The nanobody covered a surface of the cupin, a protein from Cyanobacteriota, where β-strands met several loops. Aromatic and aliphatic side chains made up much of this surface, with charged residues among them and a glycine-containing loop offering its backbone for hydrogen bonding.

Target sequence: MSERCLFRFGFIWIRQMSLLPGEATPWHYDLCHRITVVLQGHTLAIEYDDRMPTKNVTYKPVQIDWDKPSAHLHRAVNSSSEFYEELTIFFLDRPGLNPQPR

Starting nanobody, numbered sequentially along the chain: QVQLVESGGGLVQAGGSLRLSCTASGYTLSFNLMAWYRQAPGKERELVAAISIDGITRYADSVKGRFTISRDNTKNTVSLQMDSLKPEDTAVYYCNAINLQFSLSGDNVFWGQGTQVTVSS

Predicted structure:
Amino acid sequence: MSERCLFRFGFIWIRQMSLLPGEATPWHYDLCHRITVVLQGHTLAIEYDDRMPTKNVTYKPVQIDWDKPSAHLHRAVNSSSEFYEELTIFFLDRPGLNPQPR
Amino acid sequence: QVQLVESGGGLVQAGGSLRLSCTASGYTLSFNLMAWYRQAPGKERELVAAISIDGITRYADSVKGRFTISRDNTKNTVSLQMDSLKPEDTAVYYCNAINLQFSLSGDNVFWGQGTQVTVSS
């Protein structure tokens, strides 16, 4: 996984993230409301640590989604043979209201 | 380990004032955002005021003109001056701090334990 900060001002934080084929994110919670913009790639496998079924997600070109803070510890896996890239726009004044488990 | 410690809560008569303070320990960098939330019994936690590292502020409509948020980045301290207090301001007030440099790598949102504010009529 590769990531970098593209923008940080006020309540807005923008991250670029990419996954080579077979790469995964760390296990994490998404702690704030955010907009996700898919720049490249079509498919992610979302894995959960609590034995929930893996969720396969397919994206349209330049798909834009509003995403809520996550309820479950998870990771995204690039299960495809192509490069995956997204931008994420975080809204820092819109966190999840329940403390996350440590 | 980051800990947020709130102080300044208590009992006050309507029309009175309180100043809340929150200091982060165990963290040497400045947070991207510091904020105050409140939760009344039987209600969801709601944003009261937020202040970015850049000094940009946001207030809930119900507190605009009465509350003032400020921060000291060198001490990782956020304060909330609460004036013209009303009984409906009665709640537990929680300090919140956010750092999203690497949001996927661990906890980047911190909460305090809360301080009670009670406004009597």

Every structure and every effect on binding described here was computed from a model of the interface, not measured.

At the start, the binder's CDR2 lay against target F9, G10 and F11. Binder L33 in CDR1, with I98 and L100 in CDR3, gathered around target L92. Farther along CDR3, L104 reached a patch around target R15 and H28, while framework Y37 rested on target P95 and L97. Each design was made from, and compared with, the best one so far, called the reference.

## Design 1: D107→W

The edit D107→W in CDR3 was assessed, and the predicted verdict was a loss. The aspartate had only grazed target R102, whereas the tryptophan lay against target Y29, L31, Q100 and P101. However, the binder shifted: its Y37 left target L97, and its L104 left target M1 and R15. Making room for the large ring probably cost more than the new packing returned. The starting nanobody remained the reference.

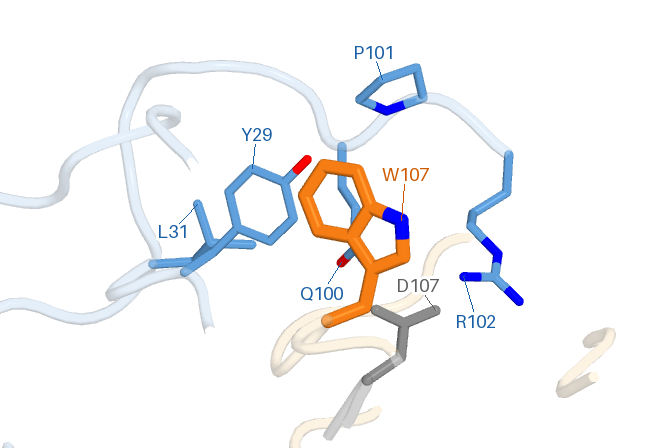
D107→W beside target Y29, L31, Q100, P101 and R102, with the old side chain gray, the new one orange and the target residues blue. The close-ups each come from a single predicted structure, whose polar contacts are dashed; a bond that most other predictions lack is treated as absent in the text.

## Design 2: L33→V, F102→M, N108→H

Introducing L33→V in CDR1 with F102→M and N108→H in CDR3 was predicted to leave binding about the same. The shorter valine kept target F11 and L92 but no longer reached D93. The two CDR3 positions made little contact before or after. Elsewhere, binder L104 gained a backbone hydrogen bond to target E3 and binder S105 met target P26, while binder L100 left target W13. These small changes may have balanced, and the edits were not kept.

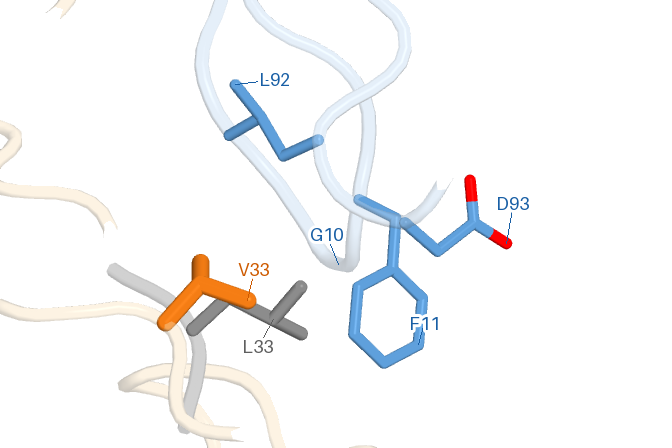
L33→V with target G10, F11, L92 and D93.

## Design 3: S52→R, N96→E, I98→V

Against the target, the variant carrying S52→R in CDR2 and N96→E and I98→V in CDR3 was predicted to perform far worse than the reference. Binder S52 had fitted against target G10 and F11, binder N96 had skimmed target P95, and binder I98 had rested on target L92. The variant could not be placed reliably, so its contacts were unknown. A long arginine might have crowded the target loop, but no edit could be singled out. All were discarded.

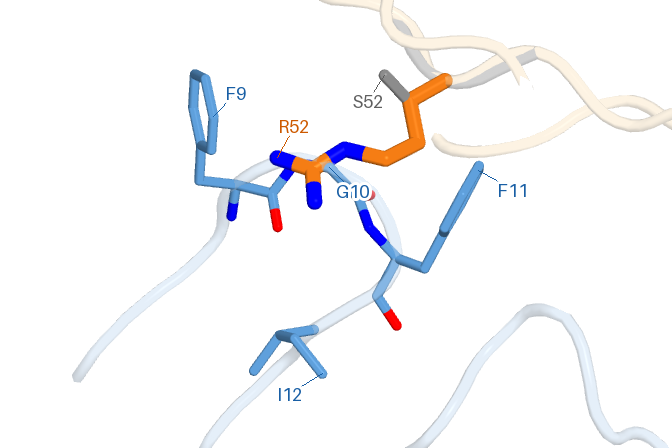
S52→R, laid onto the reference's pose, with target F9, G10, F11 and I12.

## Design 4: S52→Y, L104→W, V109→Y

Next came S52→Y in CDR2 with L104→W and V109→Y in CDR3, and the result was modelled as a far looser binder than the reference. The edits enlarged side chains at three separate sites, facing target G10 and F11, the target's R15 patch, and target L31, respectively. No dependable arrangement of the complex emerged. Excess bulk at any of these sites could have been responsible, and the reference stood.

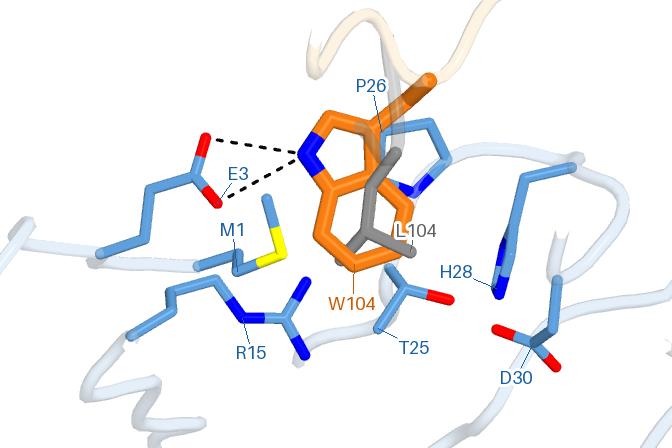
L104→W with target M1, E3, R15, T25, P26, H28 and D30.

## Design 5: L104→W

Assessed alone, L104→W gave a predicted gain. The leucine had touched target M1, R15, T25, P26 and H28. Tryptophan kept all of these, extended to target E3 and M17, and formed a hydrogen bond with E3. Neighbouring binder S103 also settled against target W13. The broad ring appeared to cover this mixed polar and nonpolar patch more fully, and the loss in design 4 evidently involved the accompanying edits. This design became the reference.

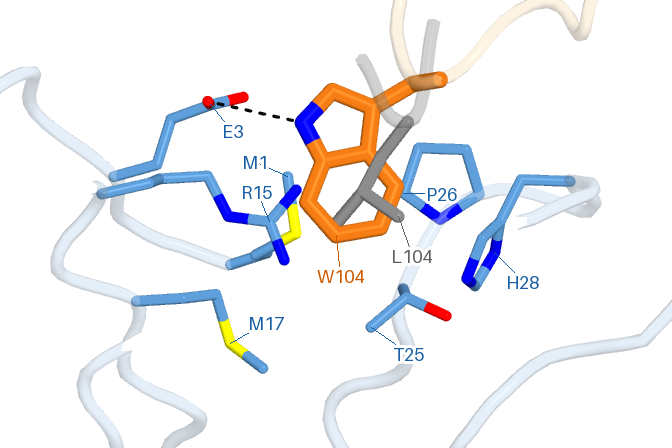
L104→W among target M1, E3, R15, M17, T25, P26 and H28.

## Design 6: A50→Y, D54→Q, G106→F

Introducing A50→Y and D54→Q in CDR2 with G106→F in CDR3 lowered predicted binding sharply. Binder A50 had touched target F11, while binder D54 had lain against target F9 and hydrogen-bonded to the backbone of G10. Binder G106 had only brushed target L31. The variant had no trustworthy placement. Crowding by the new rings or loss of the hydrogen bond were plausible but inseparable causes, and the edits were dropped.

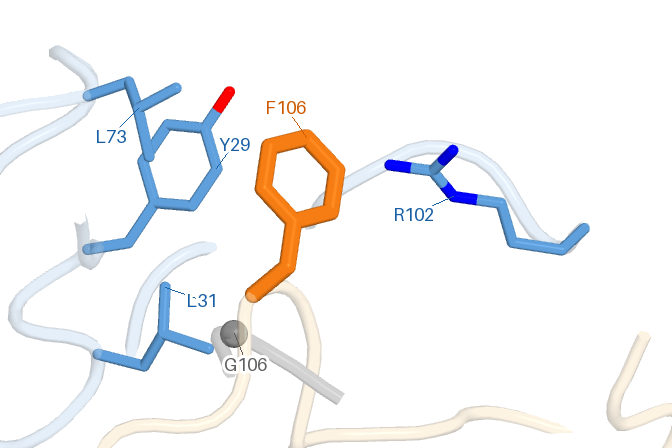
G106→F near target Y29, L31, L73 and R102.

## Design 7: R58→H

The R58→H variant, edited in CDR2, performed worse than the reference in the prediction. Arginine had leaned on target F11 and formed a salt bridge with target D93, despite the like charge of target R94 nearby. Histidine, shorter and mostly neutral, kept only the F11 contact, and binder L33 also parted from target D93. The salt bridge therefore seemed worth more than any relief from repulsion. R58 was retained.

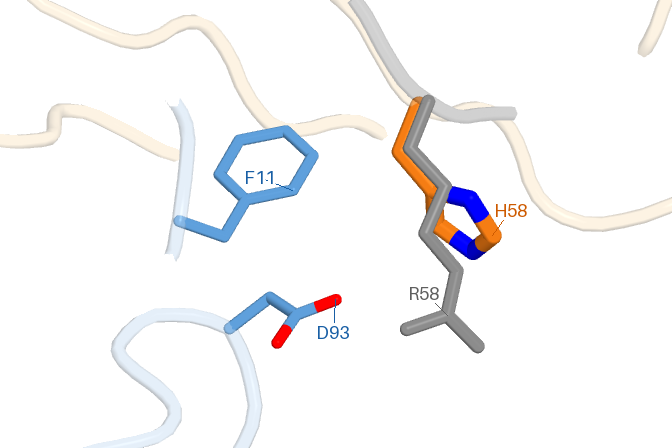
R58→H with target F11 and D93.

## Design 8: S103→I

When S103→I in CDR3 was evaluated, the resulting nanobody was predicted to bind far more loosely than the reference. Both serine and isoleucine lay against target W13, and the only contact lost was between binder L33 and target D93. The contacts did not explain so large a loss. A β-branched side chain may have suited the loop's shape poorly, and the serine stayed.

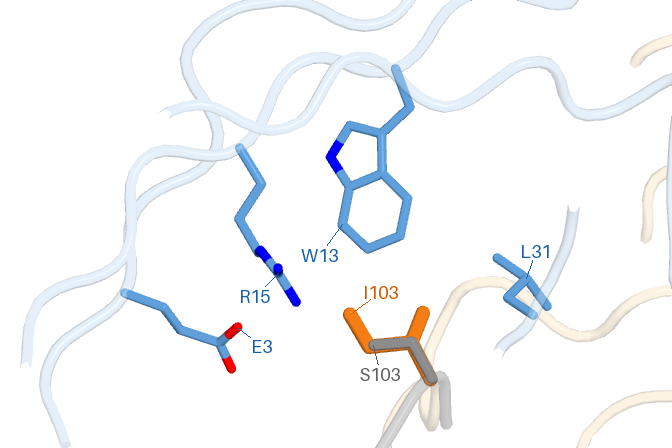
S103→I beside target E3, W13, R15 and L31.

## Design 9: L100→I

For L100→I in CDR3, the computed verdict was neutral. Isoleucine preserved the leucine's contacts with target W13 and L92 and added R8. Binder D54 gained a salt bridge to target R8 and binder F102 met target C5, while binder S103 left target W13. Either aliphatic isomer apparently served, and the added contacts brought no net benefit. The reference was unchanged.

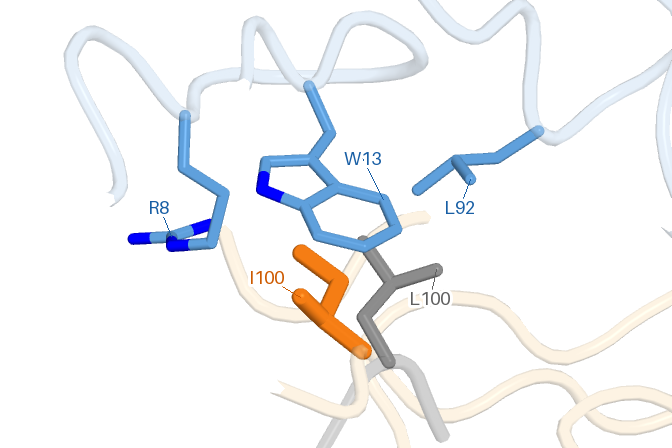
L100→I with target R8, W13 and L92.

## Design 10: D54→L

Introducing D54→L in CDR2 was predicted to weaken binding greatly, and no reliable complex was obtained. Leucine resembles aspartate in shape, but its side chain cannot hydrogen-bond to the backbone of target G10. That bond probably helped to position CDR2 beside target F9. Glutamine, tried among the edits of design 6, might have disturbed it too through its extra length. D54 was kept.

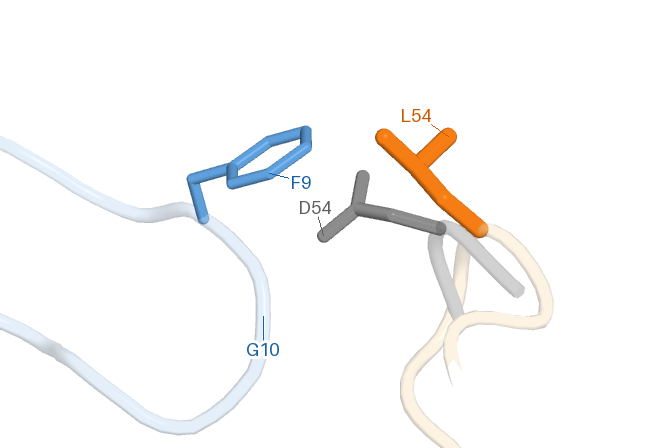
D54→L, laid onto the reference's pose, with target F9 and G10.

## Design 11: N32→L

Against the target, the N32→L variant in CDR1 was predicted to outperform the reference. Asparagine had scarcely reached target R8 and L92, whereas leucine nestled against both and against target W13. CDR3 contacts rearranged as well: binder F102 moved onto target W13, F90 and L92, as binder L100 gave up W13 and L92 and binder S103 gave up W13. Replacing a polar amide with leucine seemed to complete a hydrophobic cluster. This design, carrying L32 and W104, became the reference.

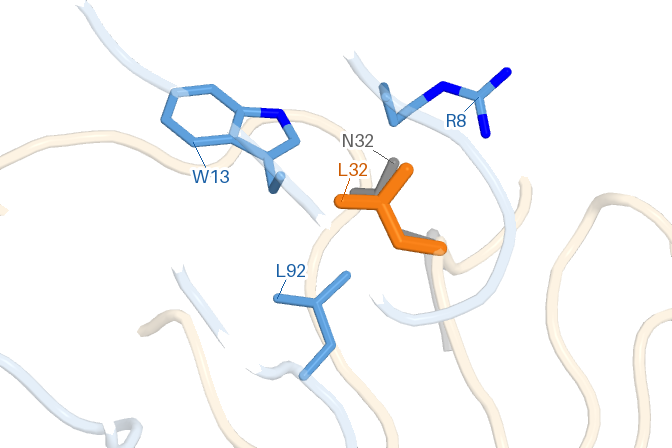
N32→L with target R8, W13 and L92.

## Design 12: L32→F

The next edit, L32→F, produced a nanobody modelled as binding far more loosely than the reference. Phenylalanine held none of the leucine's contacts with target R8, W13 and L92. Binder F102 lost target W13 and F90, and binder L33 lost target D93. New contacts from binder R58 to target D93, and from binder L100 to target R8 and L92, did not compensate. Position 32 apparently needed a particular size and shape as well as hydrophobicity, and L32 stayed.

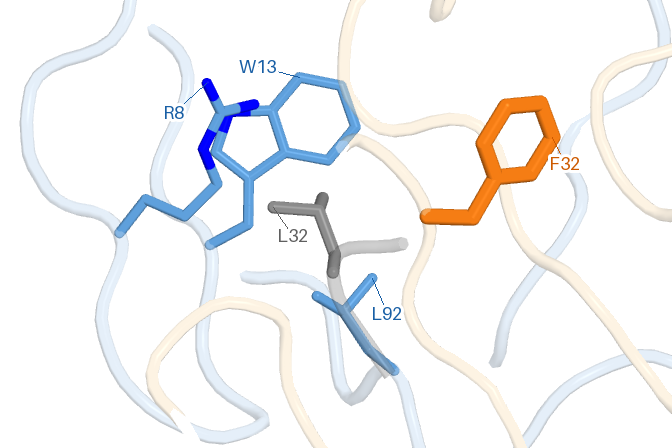
L32→F with target R8, W13 and L92.

## Design 13: W104→L

The reversal W104→L was assessed, and the predicted verdict was neutral. Leucine lost target M17 and P26 but kept the rest of the patch, with a backbone hydrogen bond to target E3. Binder S105 took over the P26 contact, while binder D107 lost a salt bridge that it had by then formed with target R102. The advantage of tryptophan in design 5 thus seemed to depend on context, perhaps mattering less once L32 was present. The reference kept W104.

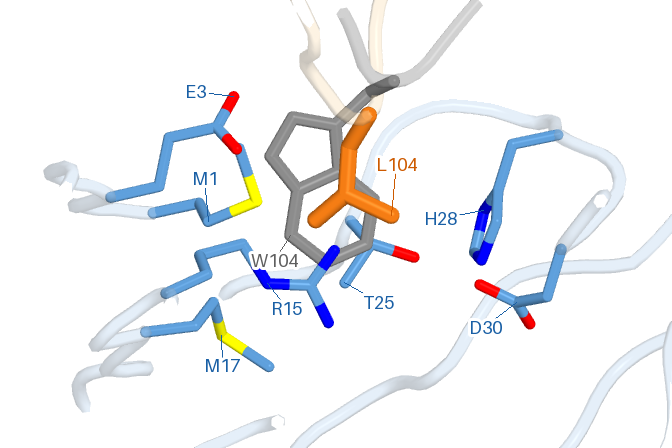
W104→L among target M1, E3, R15, M17, T25, H28 and D30.

## Design 14: V109→W

Introducing V109→W in CDR3 lowered predicted binding. Valine had touched target L31 and P95, and tryptophan added target C32 to these. However, binder L33 lost target D93 and framework W111 lost target L97. As in design 1, a bulky ring seemed to gain local contact at the expense of packing elsewhere. The edit was set aside.

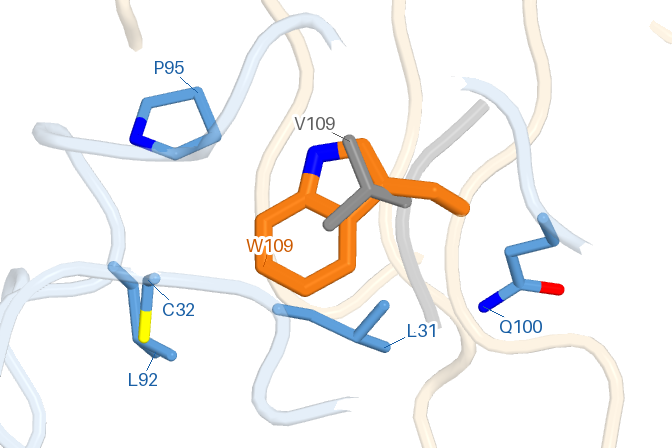
V109→W beside target L31, C32, L92, P95 and Q100.

## Design 15: S52→T

The S52→T variant in CDR2 fared far worse than the reference in the prediction. Threonine still touched target G10 and F11, but binder D54 lost both its contact with target F9 and its hydrogen bond to G10. Binder L33 also left target D93. One extra methyl group was apparently enough to disturb this close fit, consistent with the losses when arginine and tyrosine were tried here alongside other edits. S52 was retained.

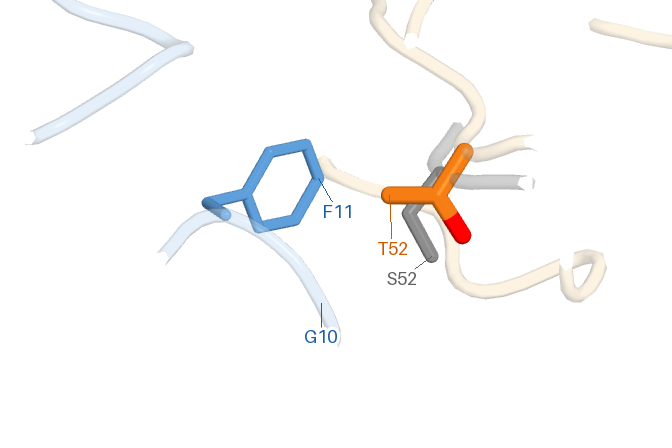
S52→T with target G10 and F11.

## Design 16: I51→K, I98→V, W104→F

Evaluated together, I51→K in CDR2 and I98→V and W104→F in CDR3 gave a nanobody predicted to bind more tightly than the reference. Binder I51 had only grazed target F11, and the lysine made no lasting contact. Valine kept the contact of binder I98 with target L92. Phenylalanine covered the same target residues as tryptophan, including M17, with the hydrogen bond to E3 now a backbone one. Such similar contacts did not explain the gain, and no single edit could be credited. All three were carried forward.

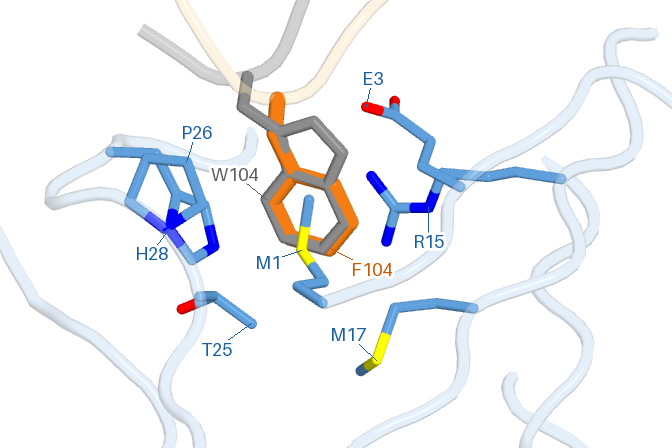
W104→F among target M1, E3, R15, M17, T25, P26 and H28.

## What the predictions favored

Design 16 was the best overall, with far better predicted binding than the start and a confidently modelled interface. It differed from the starting nanobody by N32→L, I51→K, I98→V and L104→F.

Final sequence: QVQLVESGGGLVQAGGSLRLSCTASGYTLSFLLMAWYRQAPGKERELVAAKSIDGITRYADSVKGRFTISRDNTKNTVSLQMDSLKPEDTAVYYCNAVNLQFSFSGDNVFWGQGTQVTVSS

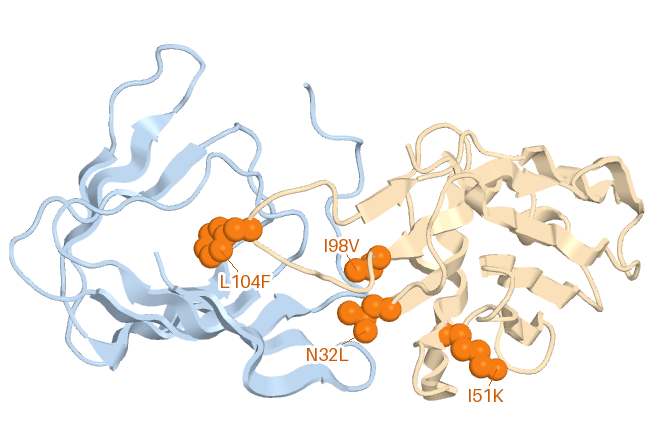
The whole final complex, with the target pale blue, the binder pale orange and the side chains that differ from the start as orange spheres.

Against target F9, G10 and F11, the predictions favored a closely fitting CDR2, with a small serine at 52 and a hydrogen-bonding aspartate at 54, flanked by A50 and I56. They also favored arginine at 58, paired with target D93. Around target W13, F90 and L92, they favored a hydrophobic cluster containing leucine at binder position 32, supported by L33, V98 and F102. At the target's R15 patch, an aromatic residue at binder position 104 featured in every improved design, although leucine matched tryptophan once L32 was present. Framework Y37 and W111 covered target P95, and binder D107 paired with target R102.

The predictions disfavored enlarging S52, removing the polar interactions of D54 or R58, and placing phenylalanine at 32, isoleucine at 103 or tryptophan at 107 or 109. On this surface, they favored side chains that fitted the available space over those that simply touched more of the target.